User: Which surface of the target does this nanobody cover? The target is a DUF971 family protein from Candidatus Kryptonia, possibly a single domain of it.

Target: MLCPTKIERVNDKLKFTWNDGYESVLSLKFLRDNCPCAVCSAERDESSLIKLPVSGQYEIKEINLVGNYGIQITWGDGHNTGIYDFEYLRNLKEE

Starting nanobody: QVQLVESGGGLVQAGGSLRLSCAASGYTSSIRYMGWYRQAPGKERELVAGINRFDGDTYYADSVKGRFTISRDNAKNTVYLQMNSLKPEDTAVYYCAAETIYSPGKKYWGQGTQVTVSS

Modelled complex:
Amino acid sequence: MLCPTKIERVNDKLKFTWNDGYESVLSLKFLRDNCPCAVCSAERDESSLIKLPVSGQYEIKEINLVGNYGIQITWGDGHNTGIYDFEYLRNLKEE
Amino acid sequence: QVQLVESGGGLVQAGGSLRLSCAASGYTSSIRYMGWYRQAPGKERELVAGINRFDGDTYYADSVKGRFTISRDNAKNTVYLQMNSLKPEDTAVYYCAAETIYSPGKKYWGQGTQVTVSS
Repeated sequence: MLCPTKIERVNDKLKFTWNDGYESVLSLKFLRDNCPCAVCSAERDESSLIKLPVSGQYEIKEINLVGNYGIQITWGDGHNTGIYDFEYLRNLKEE
Repeated sequence: QVQLVESGGGLVQAGGSLRLSCAASGYTSSIRYMGWYRQAPGKERELVAGINRFDGDTYYADSVKGRFTISRDNAKNTVYLQMNSLKPEDTAVYYCAAETIYSPGKKYWGQGTQVTVSS
């Protein structure tokens, strides 16, 4: 199955090197704005919600592997409820 | 493409219960989130409950915590909303929504099912 062999922090981005030789780069802002947890998914693109910036929300405090299928990112504001599974990460497209 | 069909709405007296279902069809293997939203006449749509289908993570609005339970049957591509201790203020059209791994932030919506709670 596709999985990362390396995850590197490069400035405001994470670089993923995959076991099939592919590389992808995703900004921290994009990763946070696309957190797959239930709250983030539920609230994404709800036009009636006014969200104020939170200090540290686009900063990584910690990254942990979850089993053999994903990562949990702990953000600087303490948010850590999203499990980014590798299928999800591989299919994310940042413009 | 994902299509969503809600069912289970109806008229119920306050204190009663209803169970809503949302069946997904089409490219359902890509769905990571499904949720319930509601809209009463003259009000903005509001989030009610949601579930991540991969890891089972859930969210409930404060107004429904302890009364409503979202659950999933991934084999049937269906989510359920068990609504207990219903109140007249729960009266609304309930919509199911889904988000896929390919387009976070682009939700597919069902047609809605009416829930009416009489006093």

Advisor: It covers a largely helical patch, roughly target N34 to E46 together with E87 to N91. Beside these lie the target's strand residue Y69 and loop residues I83 and D85. Numbering is sequential along each chain and follows no antibody scheme. All structures here are computed, and every effect on binding is a calculated estimate rather than a measurement.

User: What does swapping K to L at position 107 do to the binder?

Advisor: It brings a large predicted loss. In CDR3, K107 hydrogen-bonds to the backbone of target S41 and R44 and rests against A42. Leucine's side chain cannot donate hydrogen bonds, which may be why this candidate has no reliable placement on the target.

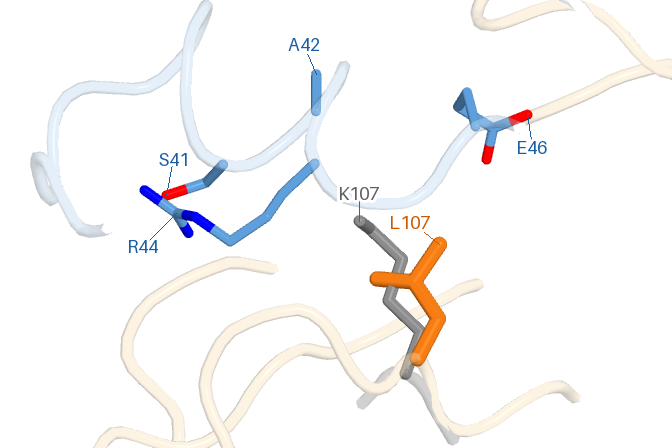
K to L at position 107, overlaid on the earlier pose near target S41, A42 and R44, with the old side chain gray, the new one orange and target residues blue. Here and below, any dashes link polar atoms that lie close in one sampled model; the text goes by what most predictions agree on, which may be fewer bonds.

User: And D to Y at position 57?

Advisor: Predicted binding is sharply reduced. The binder's D57, in CDR2, lies against target A38 and hydrogen-bonds to its backbone. A bulky ring probably cannot reproduce that close polar fit, and the complex becomes uncertain.

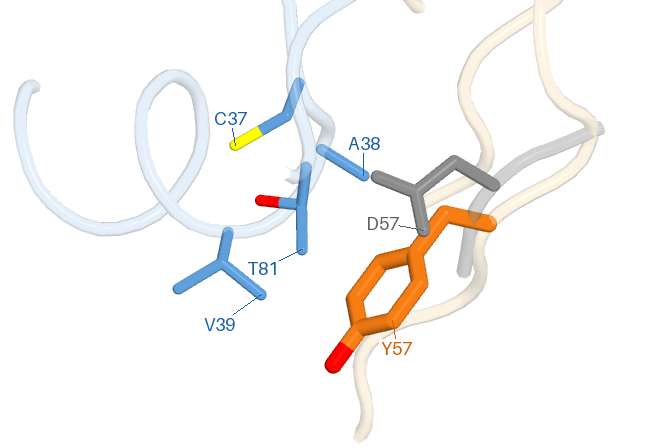
D to Y at position 57, near target C37, A38 and V39.

User: How does Y to E at position 33 fare?

Advisor: It is predicted to be very harmful. The CDR1 tyrosine covers target S41 and A42. Glutamate replaces its broad ring with a charge, plausibly a poor partner for these small, neutral residues, and no dependable binding arrangement emerges.

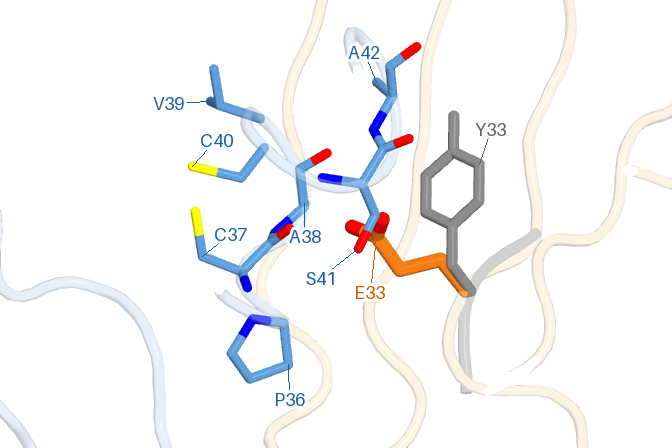
Y to E at position 33, overlaid on the earlier pose near target A38, S41 and A42.

User: What about Y to V at position 102?

Advisor: That candidate is predicted to bind far worse. Y102 in CDR3 leans on target N91. Short, branched valine may fail to reach it or may disturb the loop, but the modelled complex is too uncertain to tell.

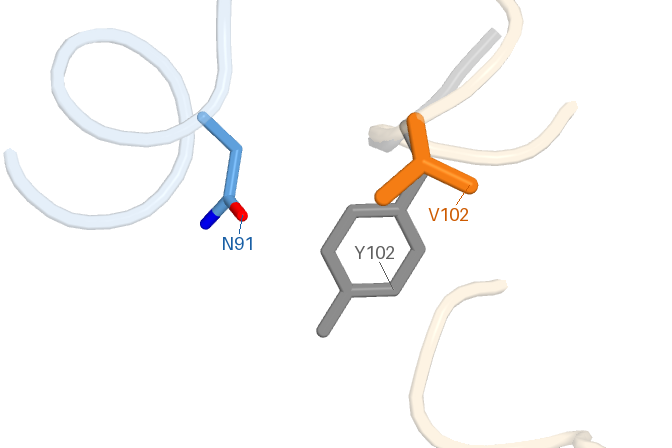
Y to V at position 102, beside target N91.

User: What happens with P to R at position 104?

Advisor: The predicted loss is large. This CDR3 proline nestles among target N34, R44 and Y88. Arginine gives up the compact, rigid ring and could bring positive charge near target R44, either of which might explain the lack of a convincing fit.

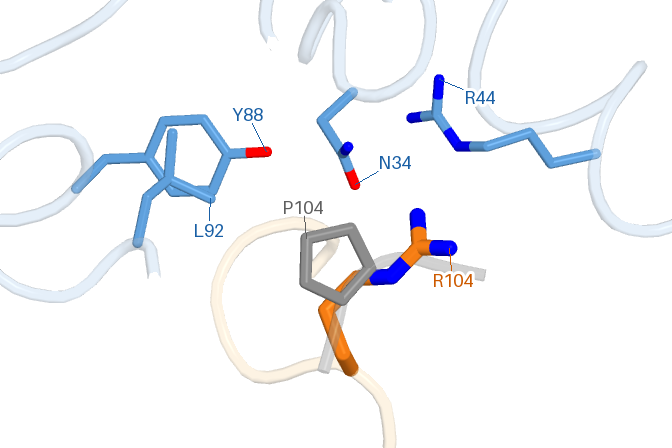
P to R at position 104, among target N34, R44, Y88 and L92.

User: And F to L at position 54?

Advisor: Predicted binding is improved. In CDR2, phenylalanine touches target Y69 and D85, while leucine retains only D85. A smaller, more flexible hydrophobic group may settle more easily here, though the contacts alone do not explain the gain. This candidate becomes the running best.

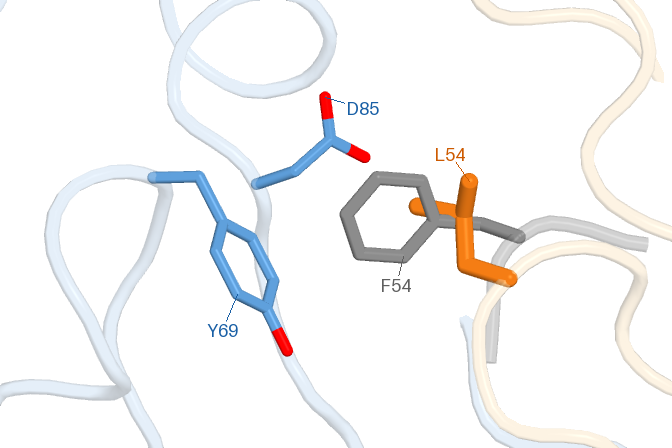
F to L at position 54, beside target Y69 and D85.

User: What does E to K at position 99 do?

Advisor: It is predicted to be strongly harmful. E99 in CDR3 forms a salt bridge with target R44, whereas lysine contacts target S41 and hydrogen-bonds to its backbone. The binder's Y37 and R45 also lose target E46, and its K107 loses the bond to S41. In this setting, the new bond apparently cannot repay those losses.

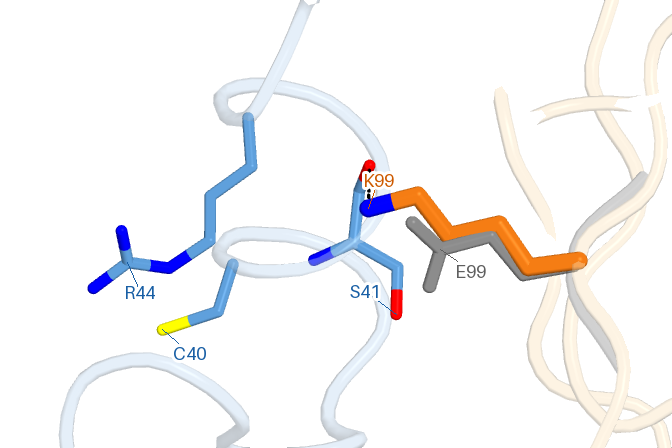
E to K at position 99, near target C40, S41 and R44.

User: Suppose Y to F at position 33, I to L at position 51 and K to R at position 107 come together?

Advisor: Predicted binding is greatly reduced. Beforehand, binder Y33 covers target S41 and A42, I51 grazes A38, and K107 bonds to the backbone of S41 and R44. Each swap is conservative, yet together they leave the docking uncertain, and none can be singled out.

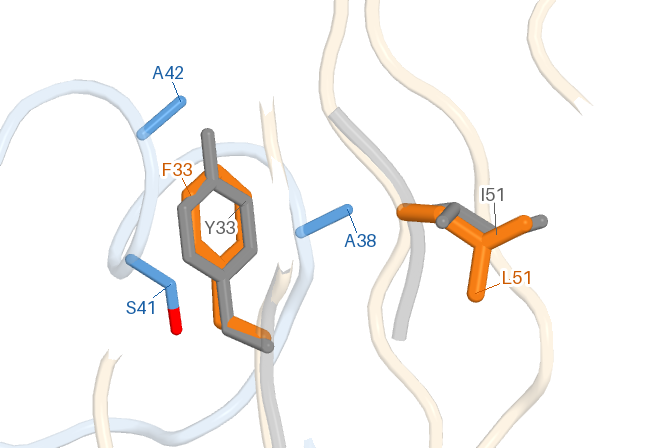
Y to F at position 33 and I to L at position 51, overlaid on the earlier pose near target A38, S41 and A42.

User: How about D to T at position 55?

Advisor: This is a predicted gain. Both side chains sit in CDR2 against target I83. Threonine removes a charge and offers a methyl group, which probably suits that hydrophobic neighbor better. T55 joins L54 in the running best.

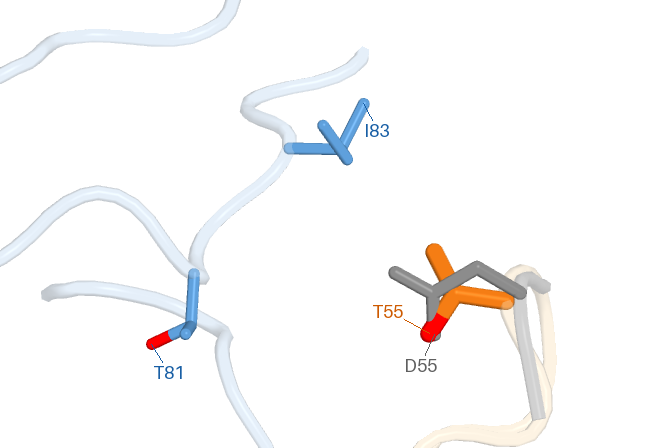
D to T at position 55, beside target T81 and I83.

User: And K to E at position 106?

Advisor: Predicted binding is essentially unchanged. Either residue at this CDR3 position only brushes target D45, so the charge probably matters little. The running best keeps lysine.

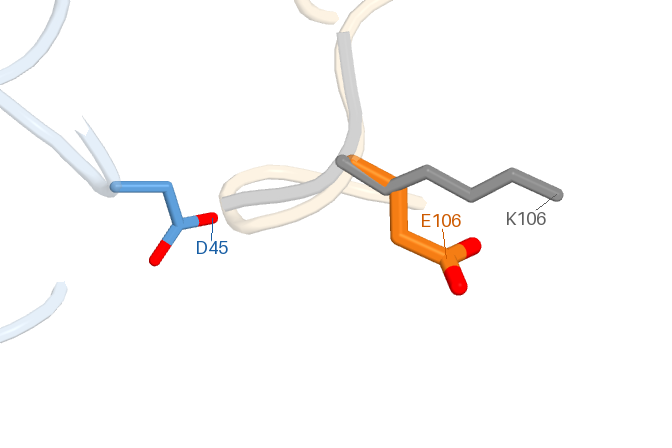
K to E at position 106, near target D45.

User: What about combining R to L at position 53, E to K at position 99 and G to R at position 105?

Advisor: The combination is predicted to be helpful, and all of it enters the running best. Binder position 99 trades its salt bridge with target R44 for one with D45, and hydrogen-bonds to the side chain and backbone of S41. Binder R105 lies along target R44, which glycine hardly reached, although both new positive charges sit close to that arginine. Position 53, in CDR2, has no persistent contact before or after.

Elsewhere, binder Y33 shifts from target A42 to A38, framework Y37 leaves A42 and E46 to bond with D45, and R32 settles against D85. Since K99 alone was a predicted loss in an earlier design, its value seems to depend on context, and no single swap earns the credit.

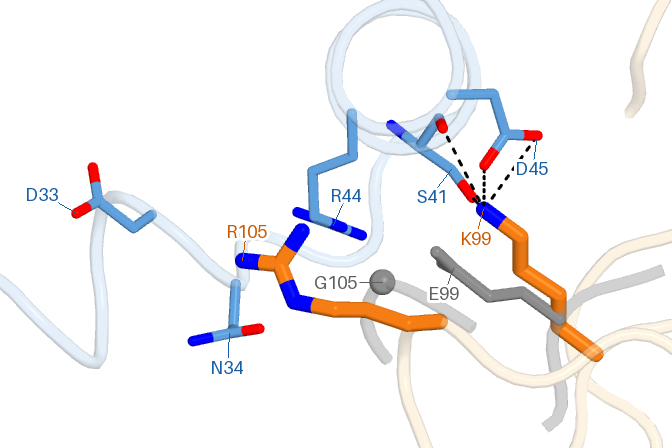
E to K at position 99 and G to R at position 105, near target S41, R44 and D45.

User: What follows from L to F at position 54, T to V at position 58 and Y to W at position 102?

Advisor: A large predicted loss. Binder L54 by now touches target Y69, I83 and D85, and phenylalanine misses I83. In CDR2, V58 grazes target A38 but no longer V39, while binder W102 still meets N91. The binder's Y37 also loses its bond to target D45. This agrees with the earlier preference for leucine at 54, but the swaps cannot be separated.

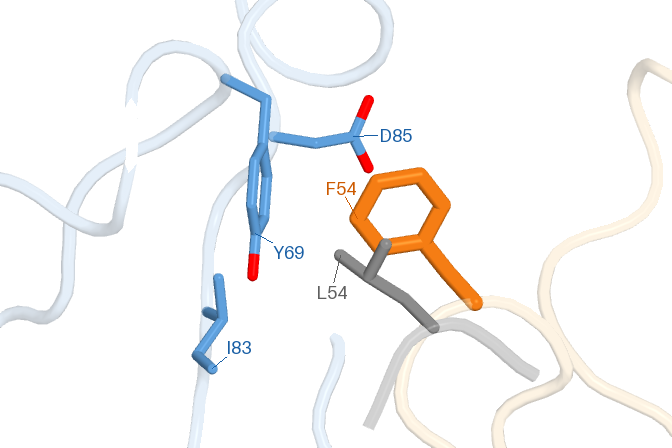
L to F at position 54, beside target Y69, I83 and D85.

User: And Y to R at position 33, T to I at position 58 and Y to F at position 102?

Advisor: This candidate is predicted to bind much worse, with no trustworthy docking. In the running best, binder Y33 covers target A38 and S41, T58 skims A38 and V39, and Y102 meets N91. Putting a charge in place of the ring at 33 is a plausible cause, as with glutamate, but the other swaps may contribute.

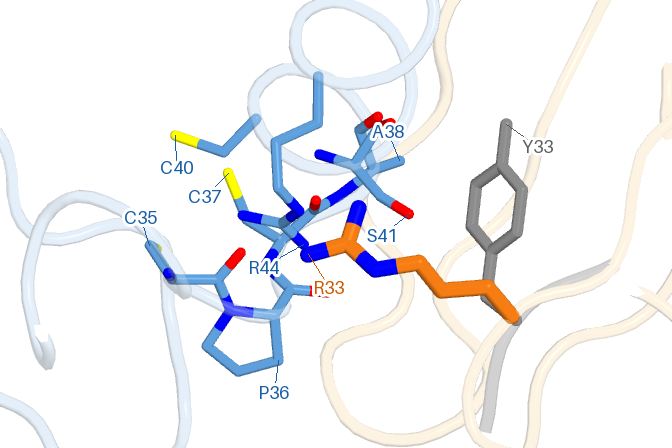
Y to R at position 33, overlaid on the earlier pose near target P36, A38 and S41.

User: How does P to I at position 104 do?

Advisor: It is predicted to be harmful. Proline here touches target N34, Y88 and L92. Isoleucine keeps N34 and Y88 but exchanges L92 for R44, while binder R105 loses its packing against R44. Together with the arginine result, this suggests that proline's shape or stiffness matters beyond simple hydrophobicity.

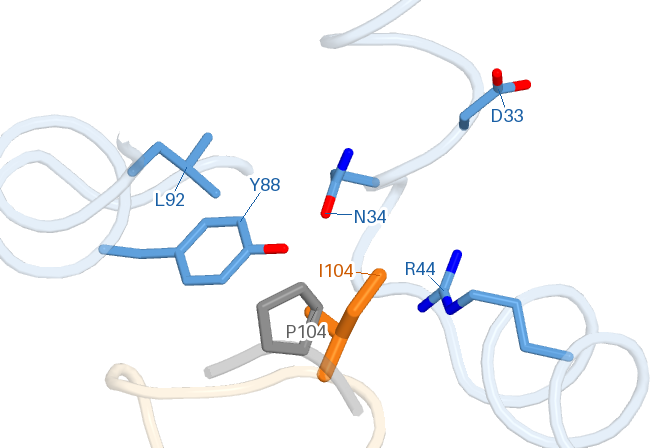
P to I at position 104, among target N34, R44, Y88 and L92.

User: What about Y to D at position 102?

Advisor: Predicted binding is reduced. Aspartate scarcely reaches target N91, where tyrosine rested. Binder I101 picks up N91, but K99 loses a hydrogen bond to target S41 and P104 loses N34. As with valine, a short side chain seems to support this loop less well.

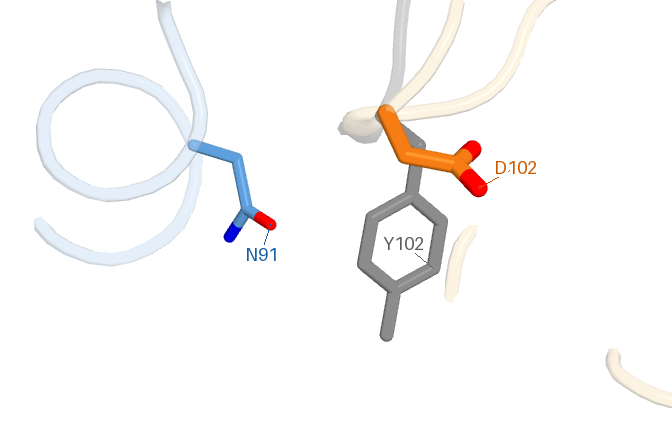
Y to D at position 102, beside target N91.

User: Take G to F at position 50, D to E at position 57 and Y to H at position 102. What happens?

Advisor: The set is predicted to be highly harmful, and its placement is unresolved. Binder G50 in CDR2 lies just by target A38, D57 bonds to that residue's backbone, and Y102 meets N91. A ring at 50 could crowd the interface and glutamate could overshoot the bond, but neither idea is tested separately.

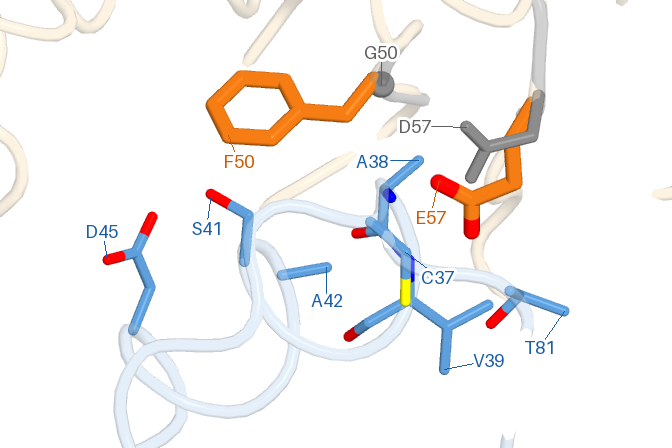
D to E at position 57 and G to F at position 50, overlaid on the earlier pose near target A38, V39 and A42.

User: And I to V at position 51?

Advisor: The swap is predicted to be harmless, with no clear gain. Both hydrophobic residues make only glancing contact with target A38 from CDR2, so trimming a carbon probably changes little. I51 stays in the running best.

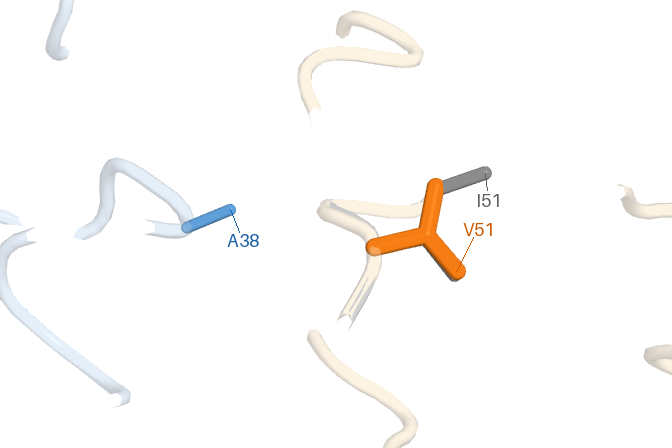
I to V at position 51, near target A38.

User: What does T to D at position 58 do?

Advisor: It gives a predicted loss. Threonine skims target A38 and V39, and aspartate only A38. Binder L54 also loses target I83, and R32 loses its packing on D85. Such faint direct contacts explain little, so the effect may pass through the positioning of CDR2.

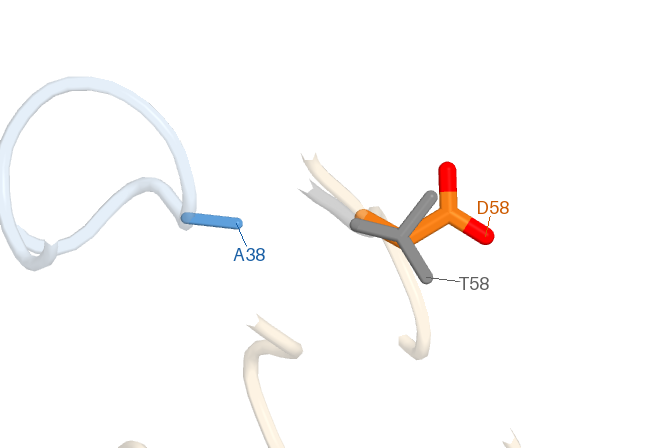
T to D at position 58, near target A38.

User: How about N to E at position 52?

Advisor: Predicted binding is severely reduced. N52 in CDR2 hydrogen-bonds to the backbone of target P36, whereas glutamate rests against A38. Binder Y59 gains a bond to target E43, but Y37 swaps its bond with D45 for one with the A42 backbone. Proline's backbone offers only a hydrogen-bond acceptor, so losing asparagine's donor is a likely cause.

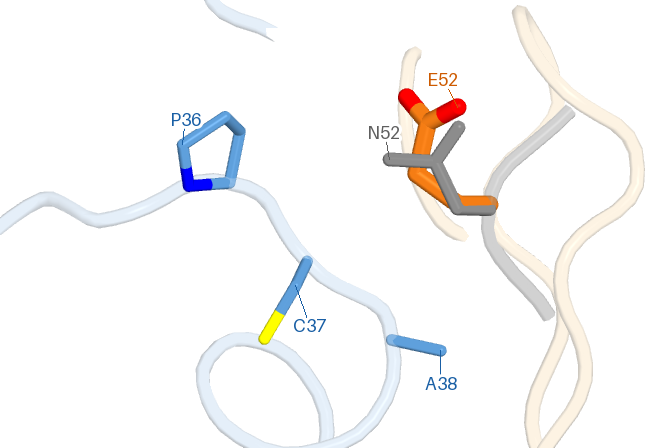
N to E at position 52, near target P36, C37 and A38.

User: Which design is best overall?

Advisor: The one carrying R to L at position 53, F to L at position 54, D to T at position 55, E to K at position 99 and G to R at position 105. It is predicted to bind far better than the start, and its interface is modelled with confidence.

Final nanobody: QVQLVESGGGLVQAGGSLRLSCAASGYTSSIRYMGWYRQAPGKERELVAGINLLTGDTYYADSVKGRFTISRDNAKNTVYLQMNSLKPEDTAVYYCAAKTIYSPRKKYWGQGTQVTVSS

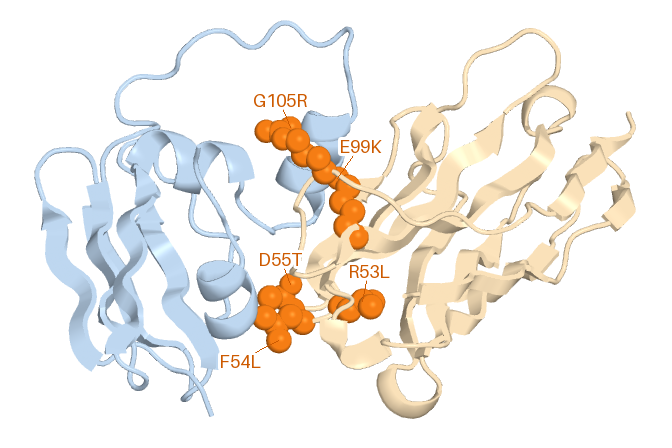
The whole final complex, with the target pale blue, the binder pale orange and side chains that differ from the start as orange spheres.

User: So what does this target want from a binder?

Advisor: The predictions favor a close polar fit along target P36 to D45. That means a hydrogen-bond donor at binder 52, a short aspartate at 57 and tyrosine at 33 over target A38 and S41. Lysine is favored at binder 107, where it ends up paired with target D45. Lysine at 99 also meets D45, but is favored only in the design that includes L53 and R105.

Near target I83, the predictions prefer modest, uncharged side chains, leucine at binder 54 and threonine at 55. Binder R32 pairs with target D85 and E87, though it is never varied. Around target Y88 and N91, proline at binder 104 and tyrosine at 102 are favored.

The changes to avoid are acidic residues at binder 33, 52 or 58, a bulky ring at 57, short side chains at 102, and replacing P104 or K107. Binder positions 51 and 106 tolerate the swaps tried, with no predicted benefit.